# Shaping a nanobody against SinR

The surface that this nanobody covers on SinR, from Pseudomonas, combines helices, strand residues and the loops between them. The binder's long CDR3 loop pairs with a target strand and reaches the helices beside it, while CDR2 sits against a neighbouring loop and helix.

Target sequence: MPQYLITYDLHQSGRNYEKVKQGITALGESAKLLESVWLVSHPYTASQIVDHLKVFIDGNDSVAVIELGKNWSTLRVLSEGVTFLKKHRP

Starting nanobody: QVQLQESGGGLVQAGGSLRLSCAASGSIFIGATMGWYRQAPGKEREFVAGILIGGYARYADSVKGRFTISRDNAKNTVYLQMNSLKPEDTAVYYCAVKQSTYSGSTTYYYEVKTYWGQGTQVTVSS

Backbone model:
């Protein structure tokens, strides 16, 4: 089961962070790491995840999906993201 | 809660076809993954096919090219068209819905929960 980092940049006035959260959390097990960064566990490819996320963002918004490697480190991030990393990358 | 009702199983000769259906009801989140698993006697339950709301399908290698999954989002129903059936396809077929559930005091960590149907028997005779 691959894990991914998802990061986004929402540019629209009235930007809908709740909608992008809905799209990310619909992928399954997920945790917030930073203000615009989530971690997810999902069996699809990065490009399929991007296509899924298009439904939840506007045409001017940016999103990136990057598969996690084994080596990681964090400093002053959300504890939920650290919990996710320790679970999936012990 | 999510309730799943499978139908369409039965006895069929090798080389034949069956179409399974699964109607899902209850609290189904947008973007939930729907799919099919199967379990033969003495074996672990195995993935057969899955589909996202956008129509992206994924198949186990053993069924690729013979089985087709599809989804009717308006009816919350998933279908499995099984063609060119083999005796090795004999199993109980389970519908599954996978969706996120809240797991803590904040909305910053989500777990996945799998909801299962009761299963439908598919028997392929030679």
């Amino acid at each position: 089961m691959p894990q991914y980092l998802i990061t986004y940049d929402l540019h629209q006035s009235g930007r809908n962070y709740e909608k992008v959260k809905q799209g990310i959390t619909a992928l399954g097990e997920s945790a917030k790491l930073l203000e615009s960064v989530w971690l997810v566990s999902h069996p699809y490819t990065a490009s399929q995840i991007v296509d899924h996320l298009k439904v939840f963002i506007d045409g001017n918004d940016s999103v990136a999906v990057i598969e996690l490697g084994k080596n990681w480190s964090t400093l002053r991030v959300l504890s939920e993201g650290v919990t996710f990393l320790k679970k999936h990358r012990p | 809660q999510v309730q799943l009702q499978e139908s369409g199983g039965g006895l069929v000769q090798a080389g034949g076809s069956l179409r399974l259906s699964c109607a899902a009801s209850g609290s189904i989140f947008i973007g939930a993954t729907m799919g099919w698993y199967r379990q033969a006697p003495g074996k672990e339950r195995e993935f057969v096919a899955g589909i996202l709301i956008g129509g992206y399908a994924r198949y186990a290698d053993s069924v690729k090219g013979r089985f087709t999954i599809s989804r009717d989002n308006a009816k919350n129903t998933v279908y499995l068209q099984m063609n060119s059936l083999k005796p090795e396809d004999t199993a109980v077929y389970y519908c599954a819905v996978k969706q996120s559930t809240y797991s803590g005091s904040t909305t910053y960590y989500y777990e996945v929960k799998t909801y299962w149907g009761q299963g439908t028997q598919v028997t392929v005779s030679s």

All structures and outcomes here come from computational predictions of the interface, not from measurement. Residues are numbered sequentially along each chain, without an antibody numbering scheme. Each trial changes the baseline, meaning the best design so far, and is compared with it.

## Trial 1

As a result of Y to M at position 56, Y to S at 108 and Y to N at 109, much predicted affinity is lost. In the baseline, Y56 in CDR2 packs against and hydrogen-bonds to target Y44 and D51. In CDR3, Y108 lies against target K32, L78 and E80, and Y109 against target E29, A31, E80, T83 and F84.

The variant cannot be placed reliably on the target. Removing so much aromatic surface is a likely cause, though no single change can be blamed. The baseline stays.

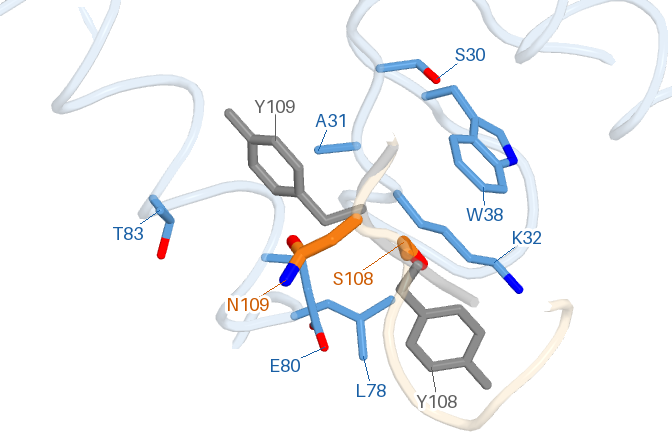
Y to N at 109 and Y to S at 108, overlaid on the earlier pose near target A31, K32 and E80, with old side chains gray, new ones orange and target residues blue. These views use one predicted model apiece and draw its polar contacts as dashes; the text goes by what most predictions agree on, which may be fewer bonds.

## Trial 2

For G to N at position 54, the prediction is an increase in binding. This CDR2 glycine has no steady contact, whereas asparagine just reaches target D51 and H52. A small polar amide plausibly suits that polar helix surface, although so light a contact explains little. N54 joins the baseline.

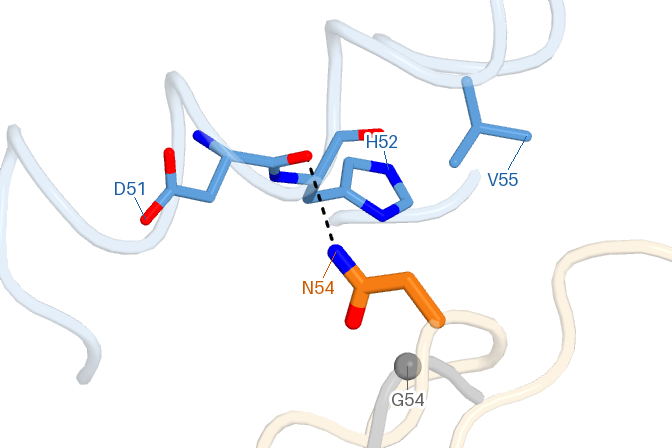
G to N at 54, beside target D51, H52 and V55.

## Trial 3

Following G to D at position 31 and I to Y at 51, the complex shows greatly impaired predicted binding. Binder G31, in CDR1, only grazes target A26, and binder I51 only grazes target Y44. The variant has no dependable pose, which such faint contacts do not explain. The larger side chains may crowd the interface or distort the loops. Neither is kept.

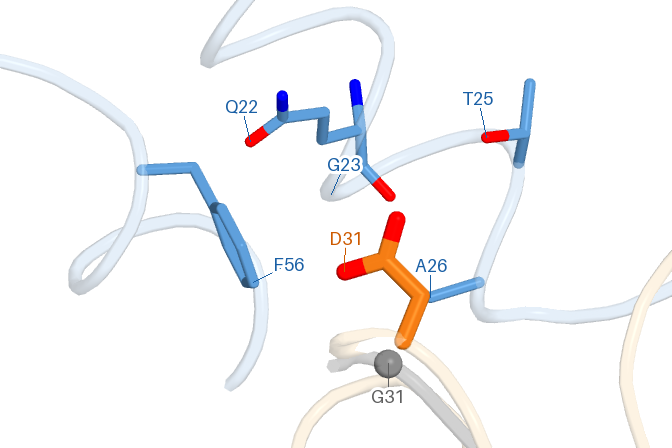
G to D at 31, overlaid on the earlier pose near target Q22, T25 and A26.

## Trial 4

With Y to F at position 56 and V to H at 112, predicted affinity comes out far behind the baseline. Binder Y56 hydrogen-bonds to target D51, and phenylalanine lacks the hydroxyl needed. V112, in CDR3, rests on target G28, where histidine is bulkier and more polar. Either change could explain why no convincing complex emerges, and both are dropped.

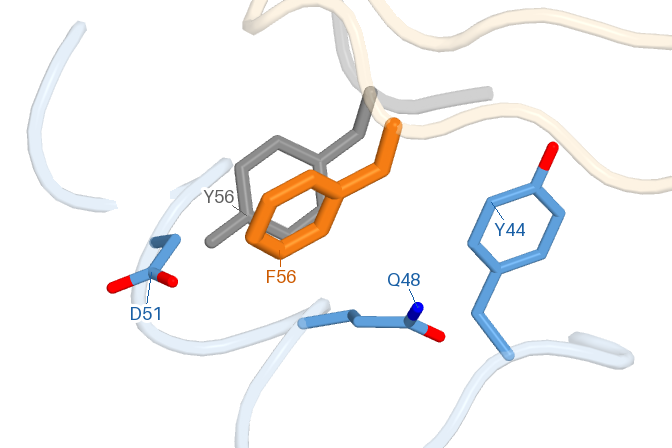
Y to F at 56, beside target Y44, Q48 and D51.

## Trial 5

As a result of G to N at position 50, I to V at 51 and R to G at 58, predicted affinity is lost. Within CDR2, N50 trades glycine's backbone hydrogen bond to target Y44 for a side-chain one, and V51 loses a faint contact with that residue. G58 bonds to Y44 through its backbone but gives up arginine's packing on target P43 and Y44. That lost packing may outweigh the new bonds. The baseline stays.

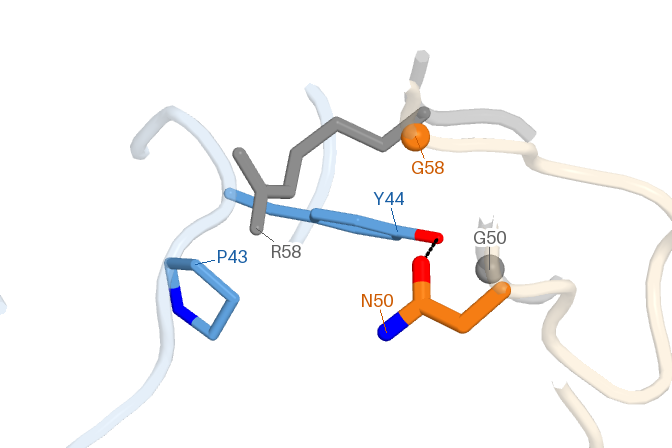
R to G at 58 and G to N at 50, beside target P43 and Y44.

## Trial 6

For L to V at position 52, the prediction is a large decrease in binding. Binder L52 packs against target Y44, and with valine the model finds no reliable pose. Valine is also hydrophobic, but it is shorter and branches next to the backbone, so this lone change suggests that reach and shape matter here. L52 stays.

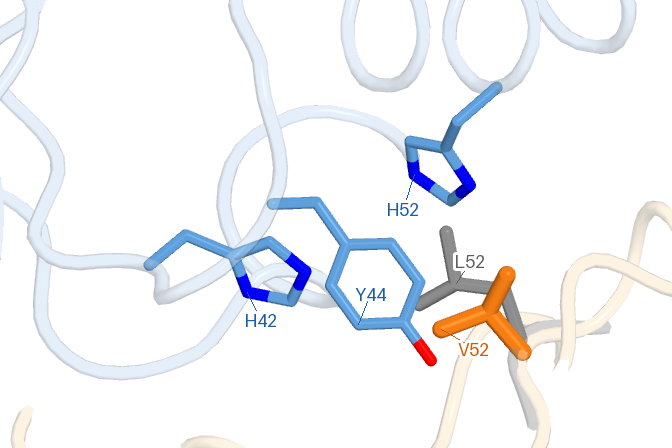
L to V at 52, beside target H42, Y44 and H52.

## Trial 7

Following L to A at position 52, S to Y at 100 and Y to R at 108, modelled binding is severely impaired. Alanine removes most of the side chain that meets target Y44. Tyrosine puts a large ring where S100, in CDR3, hydrogen-bonds to the backbone of target T25 and G28. Arginine brings positive charge near target K32. All are plausible liabilities, but the pose is too uncertain to tell them apart. None is kept.

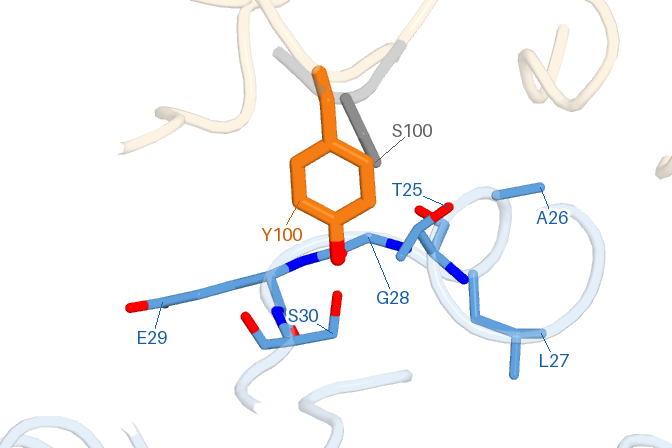
S to Y at 100, overlaid on the earlier pose near target T25, G28 and S30.

## Trial 8

With G to D at position 50, predicted affinity comes out ahead of the baseline. Aspartate keeps the backbone hydrogen bond to target Y44 and adds a side-chain bond and packing there. Binder R58 also gains a backbone bond to Y44, and binder S100 settles against target T25. A short carboxylate is a good acceptor for a tyrosine hydroxyl, which probably helps CDR2 close around Y44. D50 is carried forward.

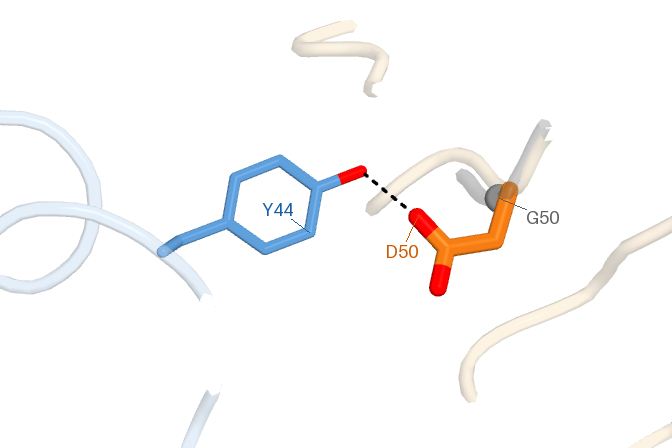
G to D at 50, beside target Y44.

## Trial 9

As a result of Y to R at position 56 and T to Y at 107, predicted affinity falls sharply. R56 forms a salt bridge with target D51 and still touches Q48, but loses both the packing and the backbone bond to target Y44. In CDR3, Y107 loses threonine's hydrogen bonds to target K21. The new charge pair apparently cannot repay losses in both loops, and the baseline stays.

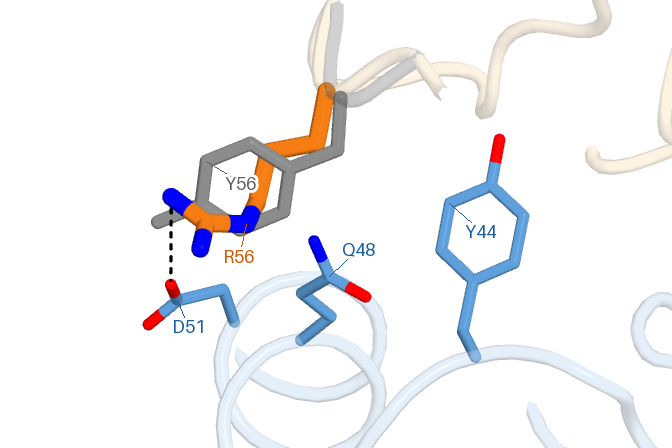
Y to R at 56, beside target Y44, Q48 and D51.

## Trial 10

For I to L at position 28, Y to S at 102 and T to Y at 107, the prediction is an increase in binding. Positions 28, in CDR1, and 102, in CDR3, have no steady target contact before or after. Y107 loses the side-chain bond to target K21 but this time keeps the backbone bond.

Elsewhere, binder N54 gains a hydrogen bond to the backbone of target D51, while binder S100 and T106 lose packing on target T25 and E80, respectively. These mixed shifts do not clearly explain the gain. All three changes enter the baseline.

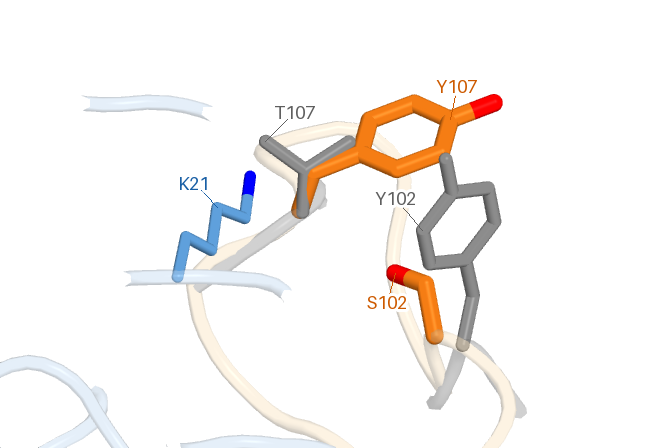
T to Y at 107 and Y to S at 102, with target K21.

## Trial 11

Following T to A at position 33 and Y to R at 56, the complex shows impaired predicted binding. In CDR1, A33 loses faint contacts with target A26 and H42. R56 forms a salt bridge with target D51 and retains the backbone bond to Y44, but the ring's packing on target Y44, Q48 and D51 disappears. Charge again seems a poor substitute for an aromatic face. Both changes are dropped.

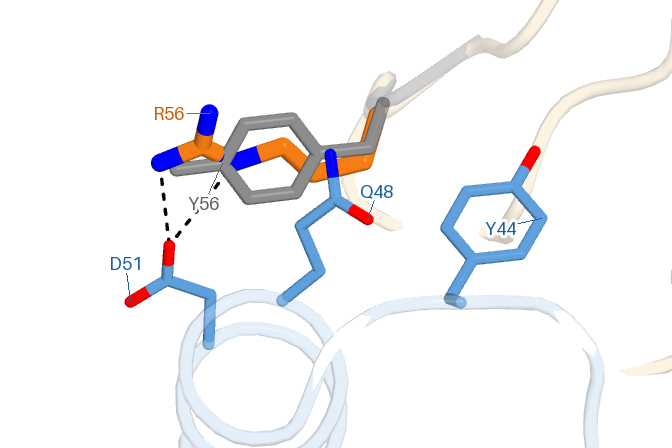
Y to R at 56, with target Y44, Q48 and D51.

## Trial 12

With L to M at position 52 and Y to M at 56, predicted affinity comes out behind the baseline. Both methionines reach target H52, and M52 still lies against target Y44. However, M56 loses the packing on Y44 and the hydrogen bond to target D51. Flexible chains may fill this space without replacing tyrosine's rigid ring and hydroxyl. The baseline stays.

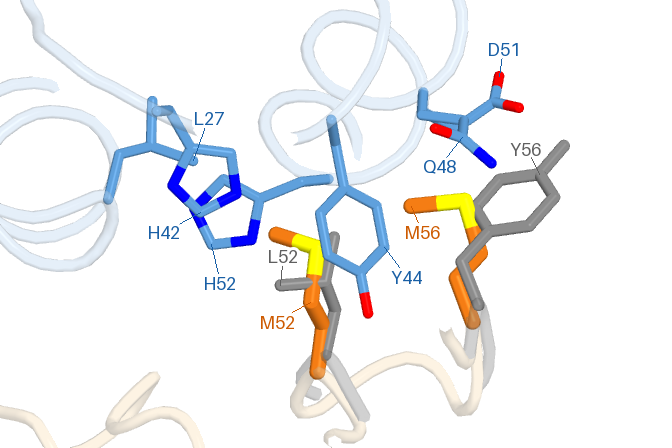
Y to M at 56 and L to M at 52, near target Y44, D51 and H52.

## Trial 13

As a result of T to Y at position 33 and D to R at 50, much predicted affinity is lost. The binder adopts a different pose, with Y33 brushing target V55 and R50 brushing target Q22. Aspartate's bonds and packing with target Y44 are gone. A long positive side chain probably cannot fit where a short acceptor sat, though the added ring may contribute. Neither change is kept.

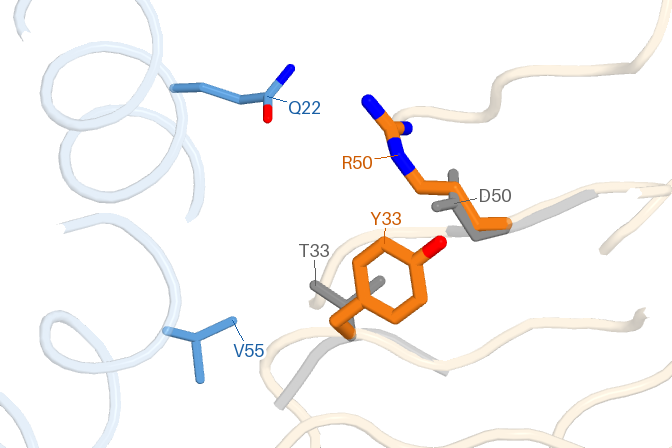
D to R at 50 and T to Y at 33, with the old binder overlaid on the new pose near target Q22 and V55.

## Trial 14

For I to S at position 51, L to F at 52 and Y to E at 107, the prediction is a decrease in binding. S51 still grazes target Y44, F52 spreads beyond Y44 onto target A26, L27, H42 and H52, and E107 adds a salt bridge with target K21.

Meanwhile, binder N54 loses its bond to target D51, and binder R58 its backbone bond to Y44. The changes may shift CDR2, so added contacts need not mean a better fit. The baseline stays.

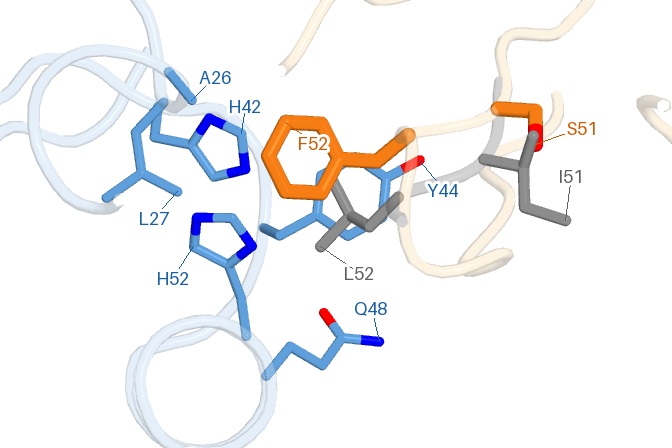
L to F at 52 and I to S at 51, near target H42, Y44 and H52.

## Trial 15

Following T to Y at position 33, Y to I at 107 and Y to L at 109, modelled binding is impaired. Y33 packs against target H42, and I107 keeps the backbone bond to target K21. L109 retains only target E80, losing the hydrogen bond to E29 and the packing on E29, A31, T83 and F84.

In CDR1, binder F29 gains packing on target Q22 and A26, while binder I30 leaves target F56. The shrunken contact at 109 is a likely cost, though it is not isolated. None of the changes is kept.

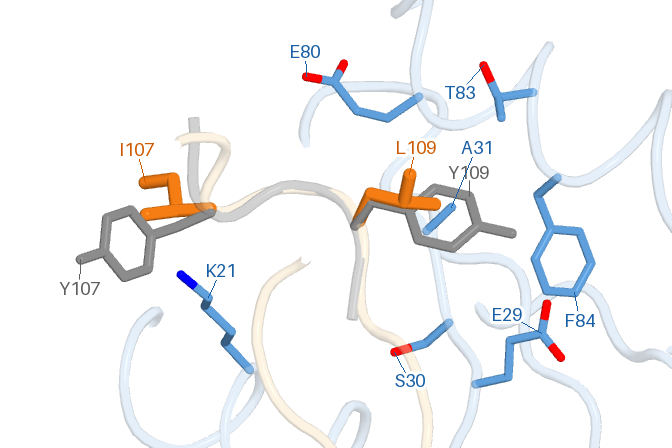
Y to L at 109 and Y to I at 107, near target K21, E29, E80 and F84.

## Trial 16

With N to S at position 54 and Y to I at 110, predicted affinity comes out far behind the baseline. S54 loses the bond to the backbone of target D51. I110 keeps its backbone pairing with target S30 and its packing on T25, but no longer reaches K21 or W38. Nearby, binder T106 and Y107 lose their bonds to target E80 and K21, and binder Y108 leaves target L78. This suggests that Y110 helps seat that whole stretch of CDR3. The baseline stays.

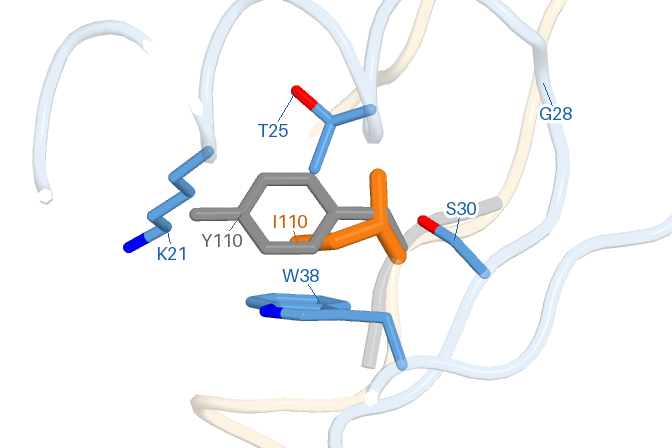
Y to I at 110, near target K21, T25, S30 and W38.

## Trial 17

As a result of I to S at position 53 and Y to K at 107, predicted affinity is gained. In CDR2, I53 lightly touches target H52 and F56, and serine touches only H52. K107 keeps the backbone bond to target K21, while binder N54 loses its bond to target D51. The contacts do not explain the gain, although polar side chains may suit these lightly engaged positions. Both changes are carried forward.

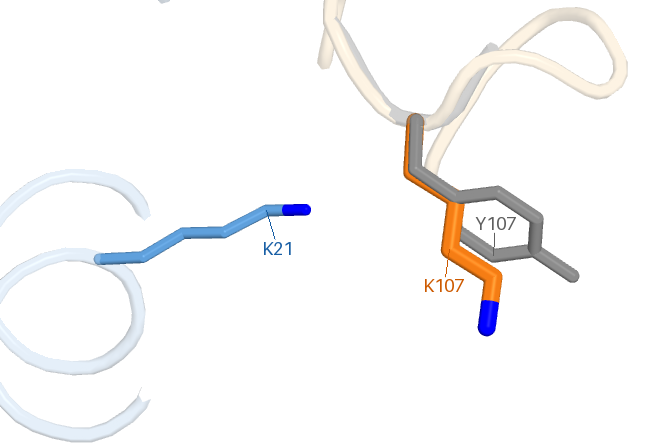
Y to K at 107, beside target K21.

## Trial 18

For D to V at position 50, the prediction is a large decrease in binding. Binder D50 hydrogen-bonds to target Y44 through backbone and side chain, whereas valine only grazes it. Binder R58 and K107 also lose their backbone bonds to target Y44 and K21, and binder I30 leaves target F56. A branched, nonpolar residue here appears to unsettle the wider interface. D50 stays.

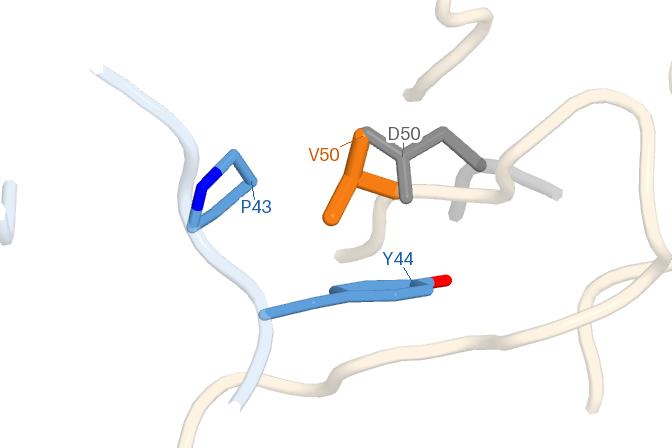
D to V at 50, beside target P43 and Y44.

## What SinR wants from a binder

The best design is that of trial 17, predicted to bind far better than the start, with a confidently modelled interface. It carries I to L at 28, G to D at 50, I to S at 53, G to N at 54, Y to S at 102 and T to K at 107.

Final nanobody: QVQLQESGGGLVQAGGSLRLSCAASGSLFIGATMGWYRQAPGKEREFVADILSNGYARYADSVKGRFTISRDNAKNTVYLQMNSLKPEDTAVYYCAVKQSTSSGSTKYYYEVKTYWGQGTQVTVSS

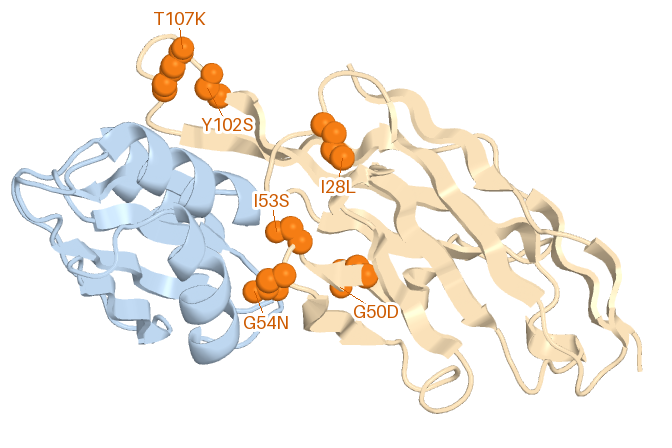
The final complex, with the target pale blue, the binder pale orange and side chains that differ from the start as orange spheres.

The predictions favor a CDR2 that surrounds target Y44: a short acceptor, aspartate, at 50, leucine's reach at 52, a tyrosine at 56 that also bonds to target D51, and arginine's packing at 58. Asparagine is preferred to glycine at 54. Only positions 50, 52 and 54 are tested alone, so the other preferences are less certain.

In CDR3, they favor tyrosines at 108, 109 and 110, a stretch that pairs its backbone with target S30 and K32 and spreads its rings over the adjoining helices. Serine at 100 fits against the target backbone. Position 107 accepts varied side chains, probably because its backbone can make the bond to target K21.

The predictions argue against shrinking those tyrosines, placing a nonpolar or long positive residue at 50, shortening L52, or giving up aromatic packing at 56 for a salt bridge.